The target is a DUF4926 domain-containing protein from Flavobacteriaceae.

Target sequence: MFKLYDVVKSKKEISEDIPIDTTGTVVMVYDEFTPIAYEVEFVNNEMETINVVTVEEEDIRSDSSDL

Starting antibody Fv, numbered sequentially along each chain: VH: QVQLVQSGAEVKKPGSSVKVSCKASGGTSRNGVIGWVRQAPGQGLEWVGSVLPKKDRTNYARKFQGRVTITADKSSNIAYMELTSLRFEDTAVYYCAREEPTITVEGGVKKVSYREVWGQGTTVTVSS VL: QSALTQPPSASGSPGQSVTISCTGTYNEDVKIDHVSWYQQHAGKVPKLMIFEVSKRPSGVPDRFSGSKSGNTASLTVSGLQAEDEADYYCSSLTESYPERVFGGGTKLTVL

Modelled complex:
Amino acid sequence: MFKLYDVVKSKKEISEDIPIDTTGTVVMVYDEFTPIAYEVEFVNNEMETINVVTVEEEDIRSDSSDL
Amino acid sequence: QVQLVQSGAEVKKPGSSVKVSCKASGGTSRNGVIGWVRQAPGQGLEWVGSVLPKKDRTNYARKFQGRVTITADKSSNIAYMELTSLRFEDTAVYYCAREEPTITVEGGVKKVSYREVWGQGTTVTVSS
Amino acid sequence: QSALTQPPSASGSPGQSVTISCTGTYNEDVKIDHVSWYQQHAGKVPKLMIFEVSKRPSGVPDRFSGSKSGNTASLTVSGLQAEDEADYYCSSLTESYPERVFGGGTKLTVL
Repeated sequence: MFKLYDVVKSKKEISEDIPIDTTGTVVMVYDEFTPIAYEVEFVNNEMETINVVTVEEEDIRSDSSDL
Repeated sequence: QVQLVQSGAEVKKPGSSVKVSCKASGGTSRNGVIGWVRQAPGQGLEWVGSVLPKKDRTNYARKFQGRVTITADKSSNIAYMELTSLRFEDTAVYYCAREEPTITVEGGVKKVSYREVWGQGTTVTVSS
Repeated sequence: QSALTQPPSASGSPGQSVTISCTGTYNEDVKIDHVSWYQQHAGKVPKLMIFEVSKRPSGVPDRFSGSKSGNTASLTVSGLQAEDEADYYCSSLTESYPERVFGGGTKLTVL
């Protein structure tokens, strides 16, 4: 389960502009659903926002080195 | 500014059904979670259920499982709540609500804040 | 009845602080870290005042604050004003069958 502000990576291609291993930040958590859903702001290598996308828990993985 | 506008008041007989609509208009439209909450006269708030349109997920309160269907039309930005087998106890104001996230940058750090937008309510009266 | 218990009423004088409690019942595990607080004036729609125990949405003054201890969340209204007179509801998710629940509400009176 991810929290607000968690830094994540996509585990698959989300869209043409968001390939596997794209970095993002959790900006909303929808934990009343199964599976849990999130809004994630994905960024490019220049840290510019690509999009804010609704994803489910299986679509992302943690990228935080300390918790 | 986003507004949620609900359909008008309904008077229904026991055993019938009601379908309440909730249309998002104005501001930046998003297909986020839409929740439904009711309030019987003189009583507290009671959650009915929610829908996440982008993933076609629903969740219903156990009390309403089997009698409620919540749907959303992503193309029109309208959500619906249908309640069947109406009883006198279903007399209430039915509200829709939606979370509106705001992302800001303060000192190079992203902050998420949000507000919740509520519809004006739809009075459903179950009377014989 | 509800998985969340609130006192039915609370009161205070202008300028004082009032705290309203919201306690999970032992028979239903609630996510106390996910407690929200709603304000509802008579005849008006509810307004979100606090989410995730202690966070304020945009436009909510900082005299509204939230906290938790154990299985109890609390809303504190400091610098009490006449317009704070309203019903206050806590809300959260249950653990075992995730559904949202509301407390029974607390009528706050400003004396």

All structures and effects described here came from calculation, and none was measured experimentally.

The first variant, heavy-chain Thr104Ile + light-chain Lys55Glu, raised predicted affinity. Position 104 in CDR-H3 made no steady target contact with either side chain, and position 55 in CDR-L2 only lost a faint touch on target Leu4. Elsewhere, heavy-chain Asn31 gained contact with target Glu39 and a hydrogen bond to the backbone of target Val52, while light-chain His34 lost its bond to target Asp31. Any benefit therefore seemed indirect. Both edits were carried forward as the parent.

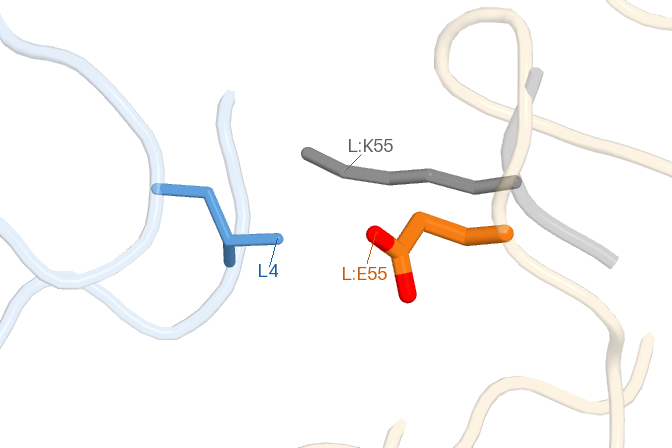
Light-chain Lys55Glu near target Leu4, with the old side chain gray, the new one orange and target residues blue. Throughout, dashed lines are the polar contacts of just the one model drawn; the description keeps to bonds found in a majority of the models.

Light-chain Glu95Asp + Pro98Phe, both in CDR-L3, gave a large predicted loss. Neither acid at 95 held a target contact, and Phe98 merely brushed target Asp31, Glu32 and Thr34, much as proline had brushed the first two. The contacts did not explain the drop.

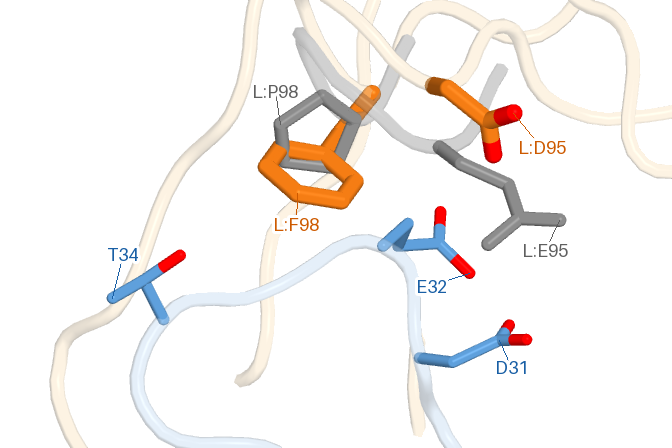
Light-chain Pro98Phe and Glu95Asp with target Asp31, Glu32 and Thr34.

Heavy-chain Ser50Lys + light-chain Lys31Arg scored far below the parent. Ser50 in CDR-H2 had hydrogen-bonded to target Glu32 and rested against target Phe33. Lysine formed a salt bridge with Glu32 but gave up Phe33, while Arg31 in CDR-L1 simply kept the existing bridge to target Asp31. A small polar residue probably fitted beside this target loop better than a long charged one.

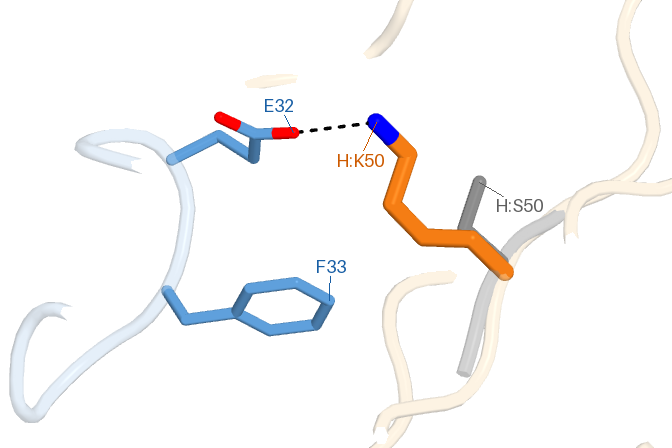
Heavy-chain Ser50Lys with target Glu32 and Phe33, the old binder laid onto the new pose.

With heavy-chain Thr58Asp + Tyr114Arg, predicted affinity fell sharply. Position 58 in CDR-H2 still grazed target Phe33, and Arg114 in CDR-H3 lay against target Met28 as tyrosine had. However, heavy-chain Asn31 lost contacts with target Glu39 and Val52, and heavy-chain Leu52 left target Tyr30. Placing charges beside hydrophobic residues may have unsettled the fit.

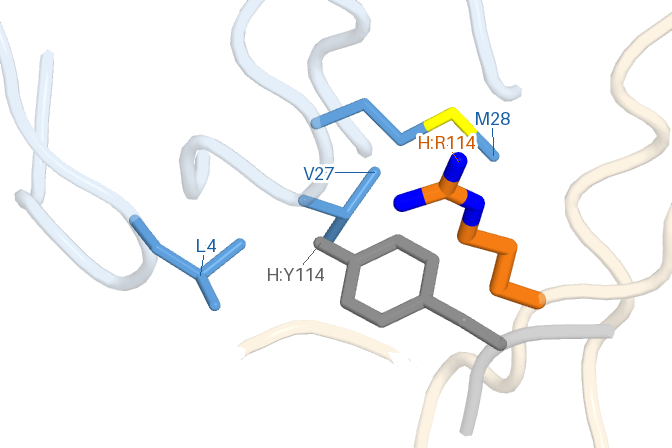
Heavy-chain Tyr114Arg with target Leu4, Val27 and Met28.

Heavy-chain Lys54Tyr + light-chain Pro98Val was strongly disfavored by the calculation. Tyr54 in CDR-H2 kept lysine's contact with target Thr54 and added target Glu56, and Val98 pressed more firmly on target Glu32. These additions apparently could not offset the loss of hydrogen bonds from heavy-chain Asn31 to target Val52 and from heavy-chain Ser50 to target Glu32.

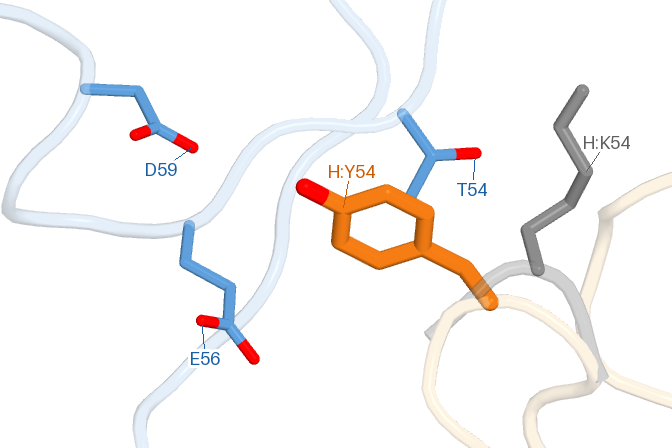
Heavy-chain Lys54Tyr with target Thr54, Glu56 and Asp59.

Heavy-chain Asn31Thr + Lys54Ser lowered predicted affinity. Asn31 in CDR-H1 had hydrogen-bonded to target Glu39, Thr54 and the backbone of Val52, whereas threonine made no lasting contact. Ser54 scarcely reached target Thr54. An asparagine amide can both donate and accept hydrogen bonds, and a shorter hydroxyl side chain probably could not span these target strands.

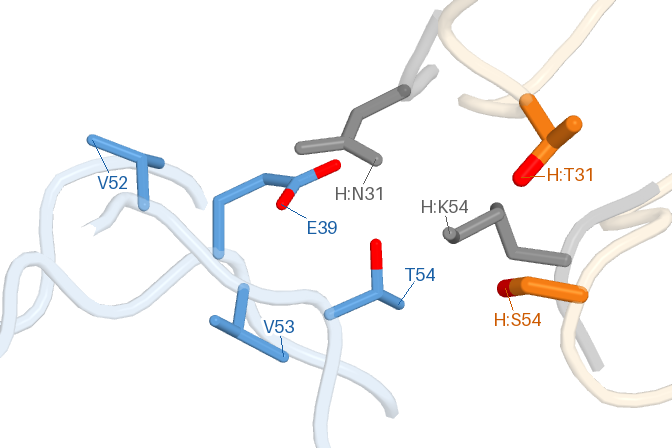
Heavy-chain Asn31Thr and Lys54Ser with target Glu39, Val52, Val53 and Thr54.

Heavy-chain Lys54Leu + Lys111Trp was predicted to be very damaging. Leu54 only skimmed target Thr54, and Trp111 in CDR-H3 lost lysine's faint contact with target Tyr5. Heavy-chain Leu52 and Lys55 also lost their packing against target Tyr30 and Thr54, respectively. Removing two positive charges may have been costly against so acidic a target.

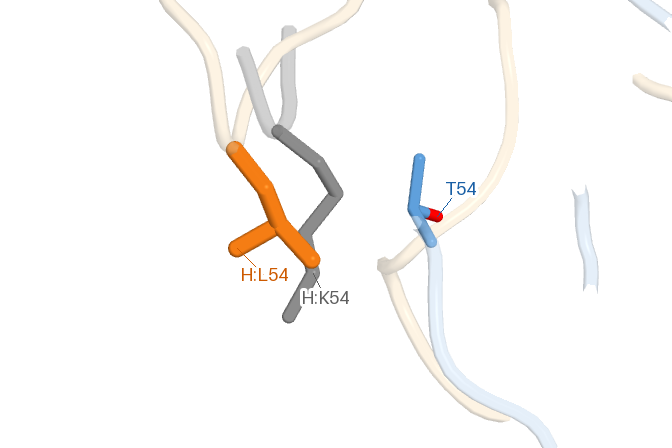
Heavy-chain Lys54Leu with target Thr54.

For heavy-chain Asn31Ser + light-chain Leu93Arg, the result was a predicted loss. Like threonine, Ser31 held none of asparagine's hydrogen bonds. Leu93 in CDR-L3 had lain against target Asp31 and Glu32, and arginine gained a salt bridge to the former but left the latter. The new ion pair seemingly did not repay the lost contacts.

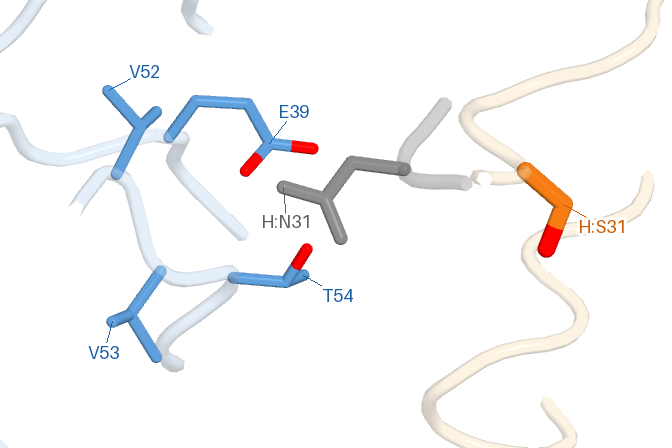
Heavy-chain Asn31Ser with target Glu39, Val52, Val53 and Thr54.

Heavy-chain Leu52His + Lys111Arg ranked far below the parent in predicted affinity. The complex could not be modelled with confidence, so the new contacts were unknown. Leu52 in CDR-H2 had nestled among target Tyr30, Phe33 and Thr54, while Lys111 had hardly reached target Tyr5. A polar ring in that largely aromatic site was the likelier cause.

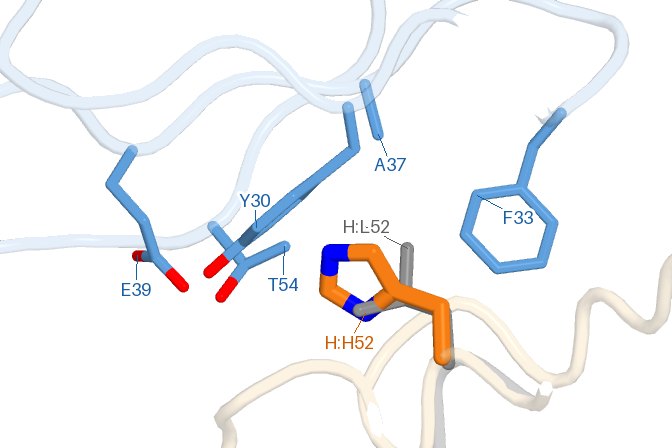
Heavy-chain Leu52His with target Tyr30, Phe33, Ala37, Glu39 and Thr54, the variant laid onto the parent's pose.

Heavy-chain Ser50Asp + light-chain Leu93Val brought a steep predicted loss, and no reliable binding arrangement emerged. Both original residues had contacted target Glu32. Aspartate would put a negative charge beside that glutamate, and valine would shorten the reach toward it, so either edit could have been responsible.

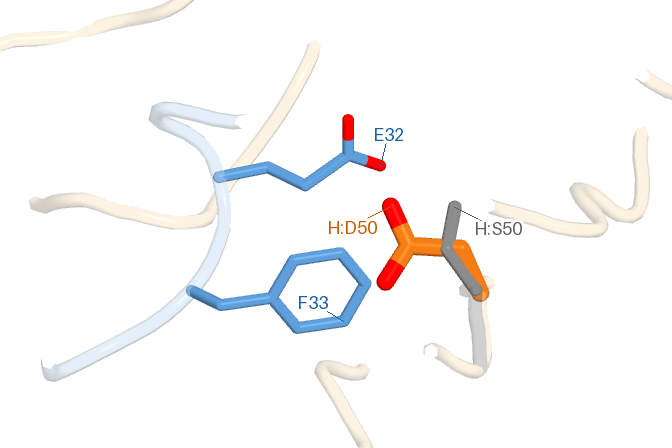
Heavy-chain Ser50Asp with target Glu32 and Phe33, the variant laid onto the parent's pose.

Heavy-chain Leu52Ala + Pro101Gly was heavily disfavored by the calculation, which left the placement of the binder uncertain. Alanine removed most of the side chain that had met target Tyr30, Phe33 and Thr54. Glycine removed the CDR-H3 ring that had rested on target Met28. Lost hydrophobic surface and a more flexible loop were plausible causes.

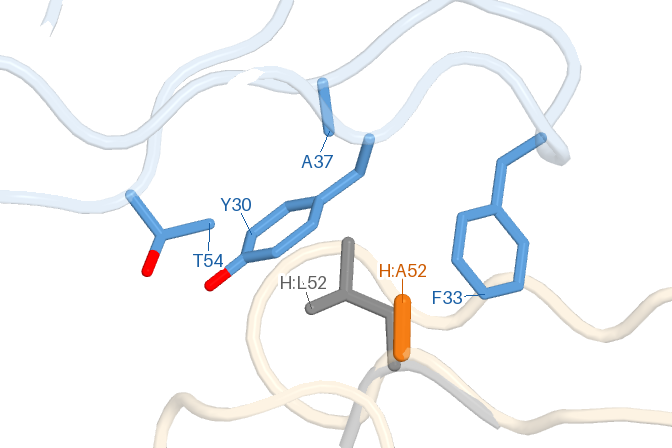
Heavy-chain Leu52Ala with target Tyr30, Phe33, Ala37 and Thr54, the variant laid onto the parent's pose.

Heavy-chain Glu99Leu + Pro101Val, both in CDR-H3, was predicted to be advantageous. Glu99 had only grazed target Met28 and Tyr30. Leucine settled against Met28, and position 101 moved from Met28 to target Val27. Nearby, heavy-chain Ile103 shifted from target Val27 to Thr49 and Val52, and heavy-chain Lys110 bonded to the backbone of target Met47, though heavy-chain Val112 let go of target Tyr5. Aliphatic side chains probably suited this hydrophobic strand better than an acid did. The variant became the parent.

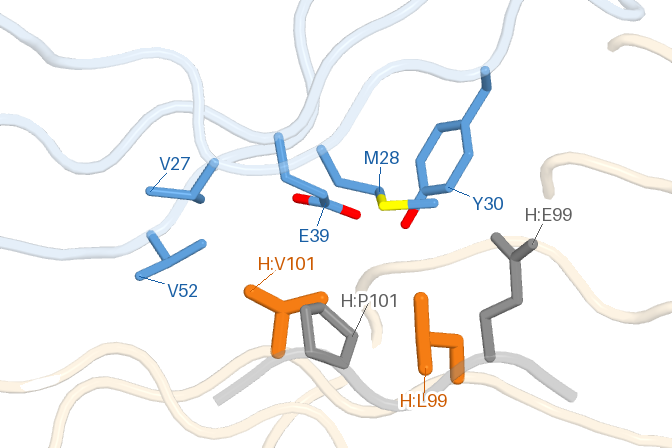
Heavy-chain Pro101Val and Glu99Leu with target Val27, Met28, Tyr30, Glu39 and Val52.

Heavy-chain Val112Ile + light-chain His34Pro produced a predicted gain. Ile112 in CDR-H3 kept valine's contact with target Val27, perhaps filling the space better with its extra carbon. Pro34 in CDR-L1, like histidine, hardly met target Asp31, while light-chain Arg100 took over the salt bridge to that aspartate from light-chain Lys31. The two contributions could not be separated, and both edits joined the parent.

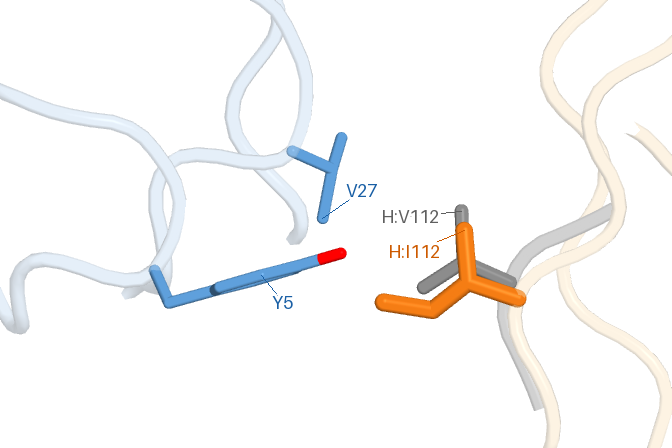
Heavy-chain Val112Ile with target Tyr5 and Val27.

Heavy-chain Val105Thr + light-chain Pro98Ala was predicted to be tolerated, scoring about level with the parent. Position 105 in CDR-H3 stayed clear of the target. Ala98 leaned on target Glu32 and heavy-chain Tyr114 gained contact with target Met28, but light-chain Arg100 lost its bridge to target Asp31. Proline at 98 thus appeared dispensable, although the edits were not kept.

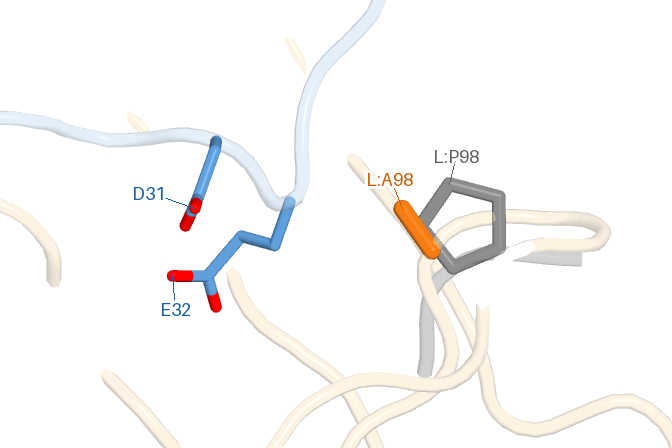
Light-chain Pro98Ala with target Asp31 and Glu32.

Predicted affinity fell with heavy-chain Gly32Ser + light-chain Pro34Lys. The backbone of Gly32 in CDR-H1 had hydrogen-bonded to target Glu39, whereas serine only brushed Glu39 and Tyr30. Neighboring Asn31 also lost its bonds to target Glu39 and Val52. Light-chain Lys34 and Lys31 both formed salt bridges with target Asp31, but these apparently mattered less than the close approach that glycine allowed.

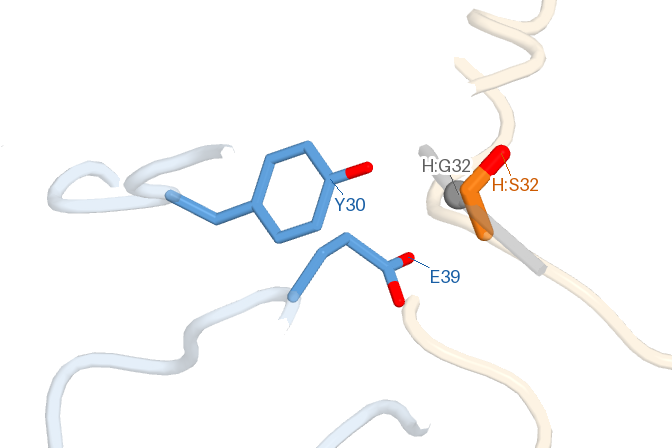
Heavy-chain Gly32Ser with target Tyr30 and Glu39.

Heavy-chain Asn31Phe + Leu52Phe scored below the parent. Phe31 made no stable contact, and the backbone bond from heavy-chain Gly32 to target Glu39 disappeared. Phe52 kept target Phe33 and Thr54 and reached Ala37, Val55 and Glu56, but left Tyr30. Heavy-chain Lys54 and Lys55 both came off target Thr54, and Lys55 moved close to the like charge of target Lys12. The larger ring may have displaced its neighbors, though losing Asn31 could also explain the result.

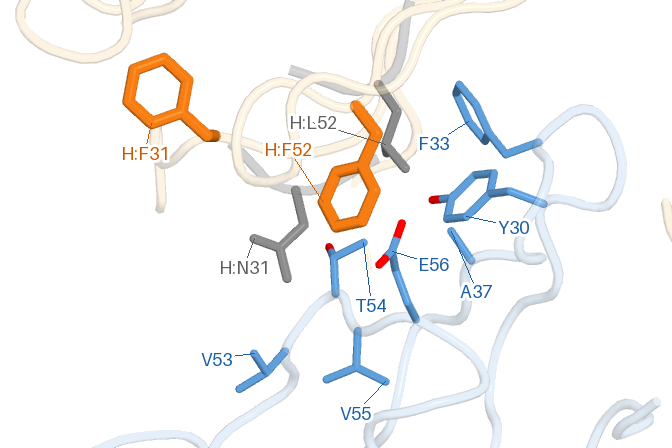
Heavy-chain Leu52Phe and Asn31Phe with target Tyr30, Phe33, Ala37, Val53, Thr54, Val55 and Glu56.

The best design carried heavy-chain Glu99Leu + Pro101Val + Thr104Ile + Val112Ile and light-chain His34Pro + Lys55Glu. It scored far above the start, with a confidently predicted interface. In this model, light-chain Glu55 had come to lie against target Leu4 and Tyr5, hydrogen-bonding to the latter.

Final sequence: VH: QVQLVQSGAEVKKPGSSVKVSCKASGGTSRNGVIGWVRQAPGQGLEWVGSVLPKKDRTNYARKFQGRVTITADKSSNIAYMELTSLRFEDTAVYYCARLEVTIIVEGGVKKISYREVWGQGTTVTVSS VL: QSALTQPPSASGSPGQSVTISCTGTYNEDVKIDPVSWYQQHAGKVPKLMIFEVSERPSGVPDRFSGSKSGNTASLTVSGLQAEDEADYYCSSLTESYPERVFGGGTKLTVL

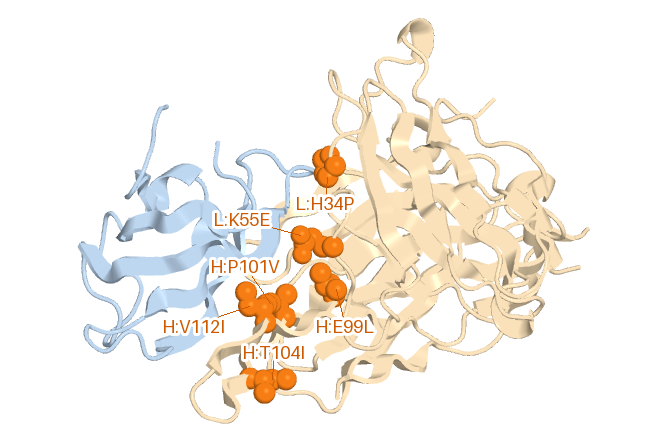
The whole final complex, with the target pale blue, the binder pale orange and side chains that differ from the start as orange spheres.

Although paired edits left individual contributions uncertain, the predictions favored hydrophobic cover over target Val27 and Met28, supplied by heavy-chain Leu99, Val101, Ile112 and Tyr114. At target Tyr30 and Phe33, they favored heavy-chain Val33 and a medium aliphatic side chain such as Leu52. Target Glu39 and the Val52 backbone were best served by the amide of heavy-chain Asn31, with glycine next to it. Target Glu32 suited the small hydroxyl of heavy-chain Ser50, with light-chain Leu93 alongside.

Positive residues in the favored design met the target's acids: heavy-chain Lys55 at Asp59, Arg57 at Glu56 and Lys110 at Glu41, and light-chain Arg100 at Asp31 and Glu32. Heavy-chain Lys54 was also best left in place against target Thr54. The predictions argued against charge at heavy-chain 50 or 114, a ring or a very small residue at heavy-chain 52, and any new salt bridge that came at the cost of existing packing or the CDR-H1 hydrogen bonds.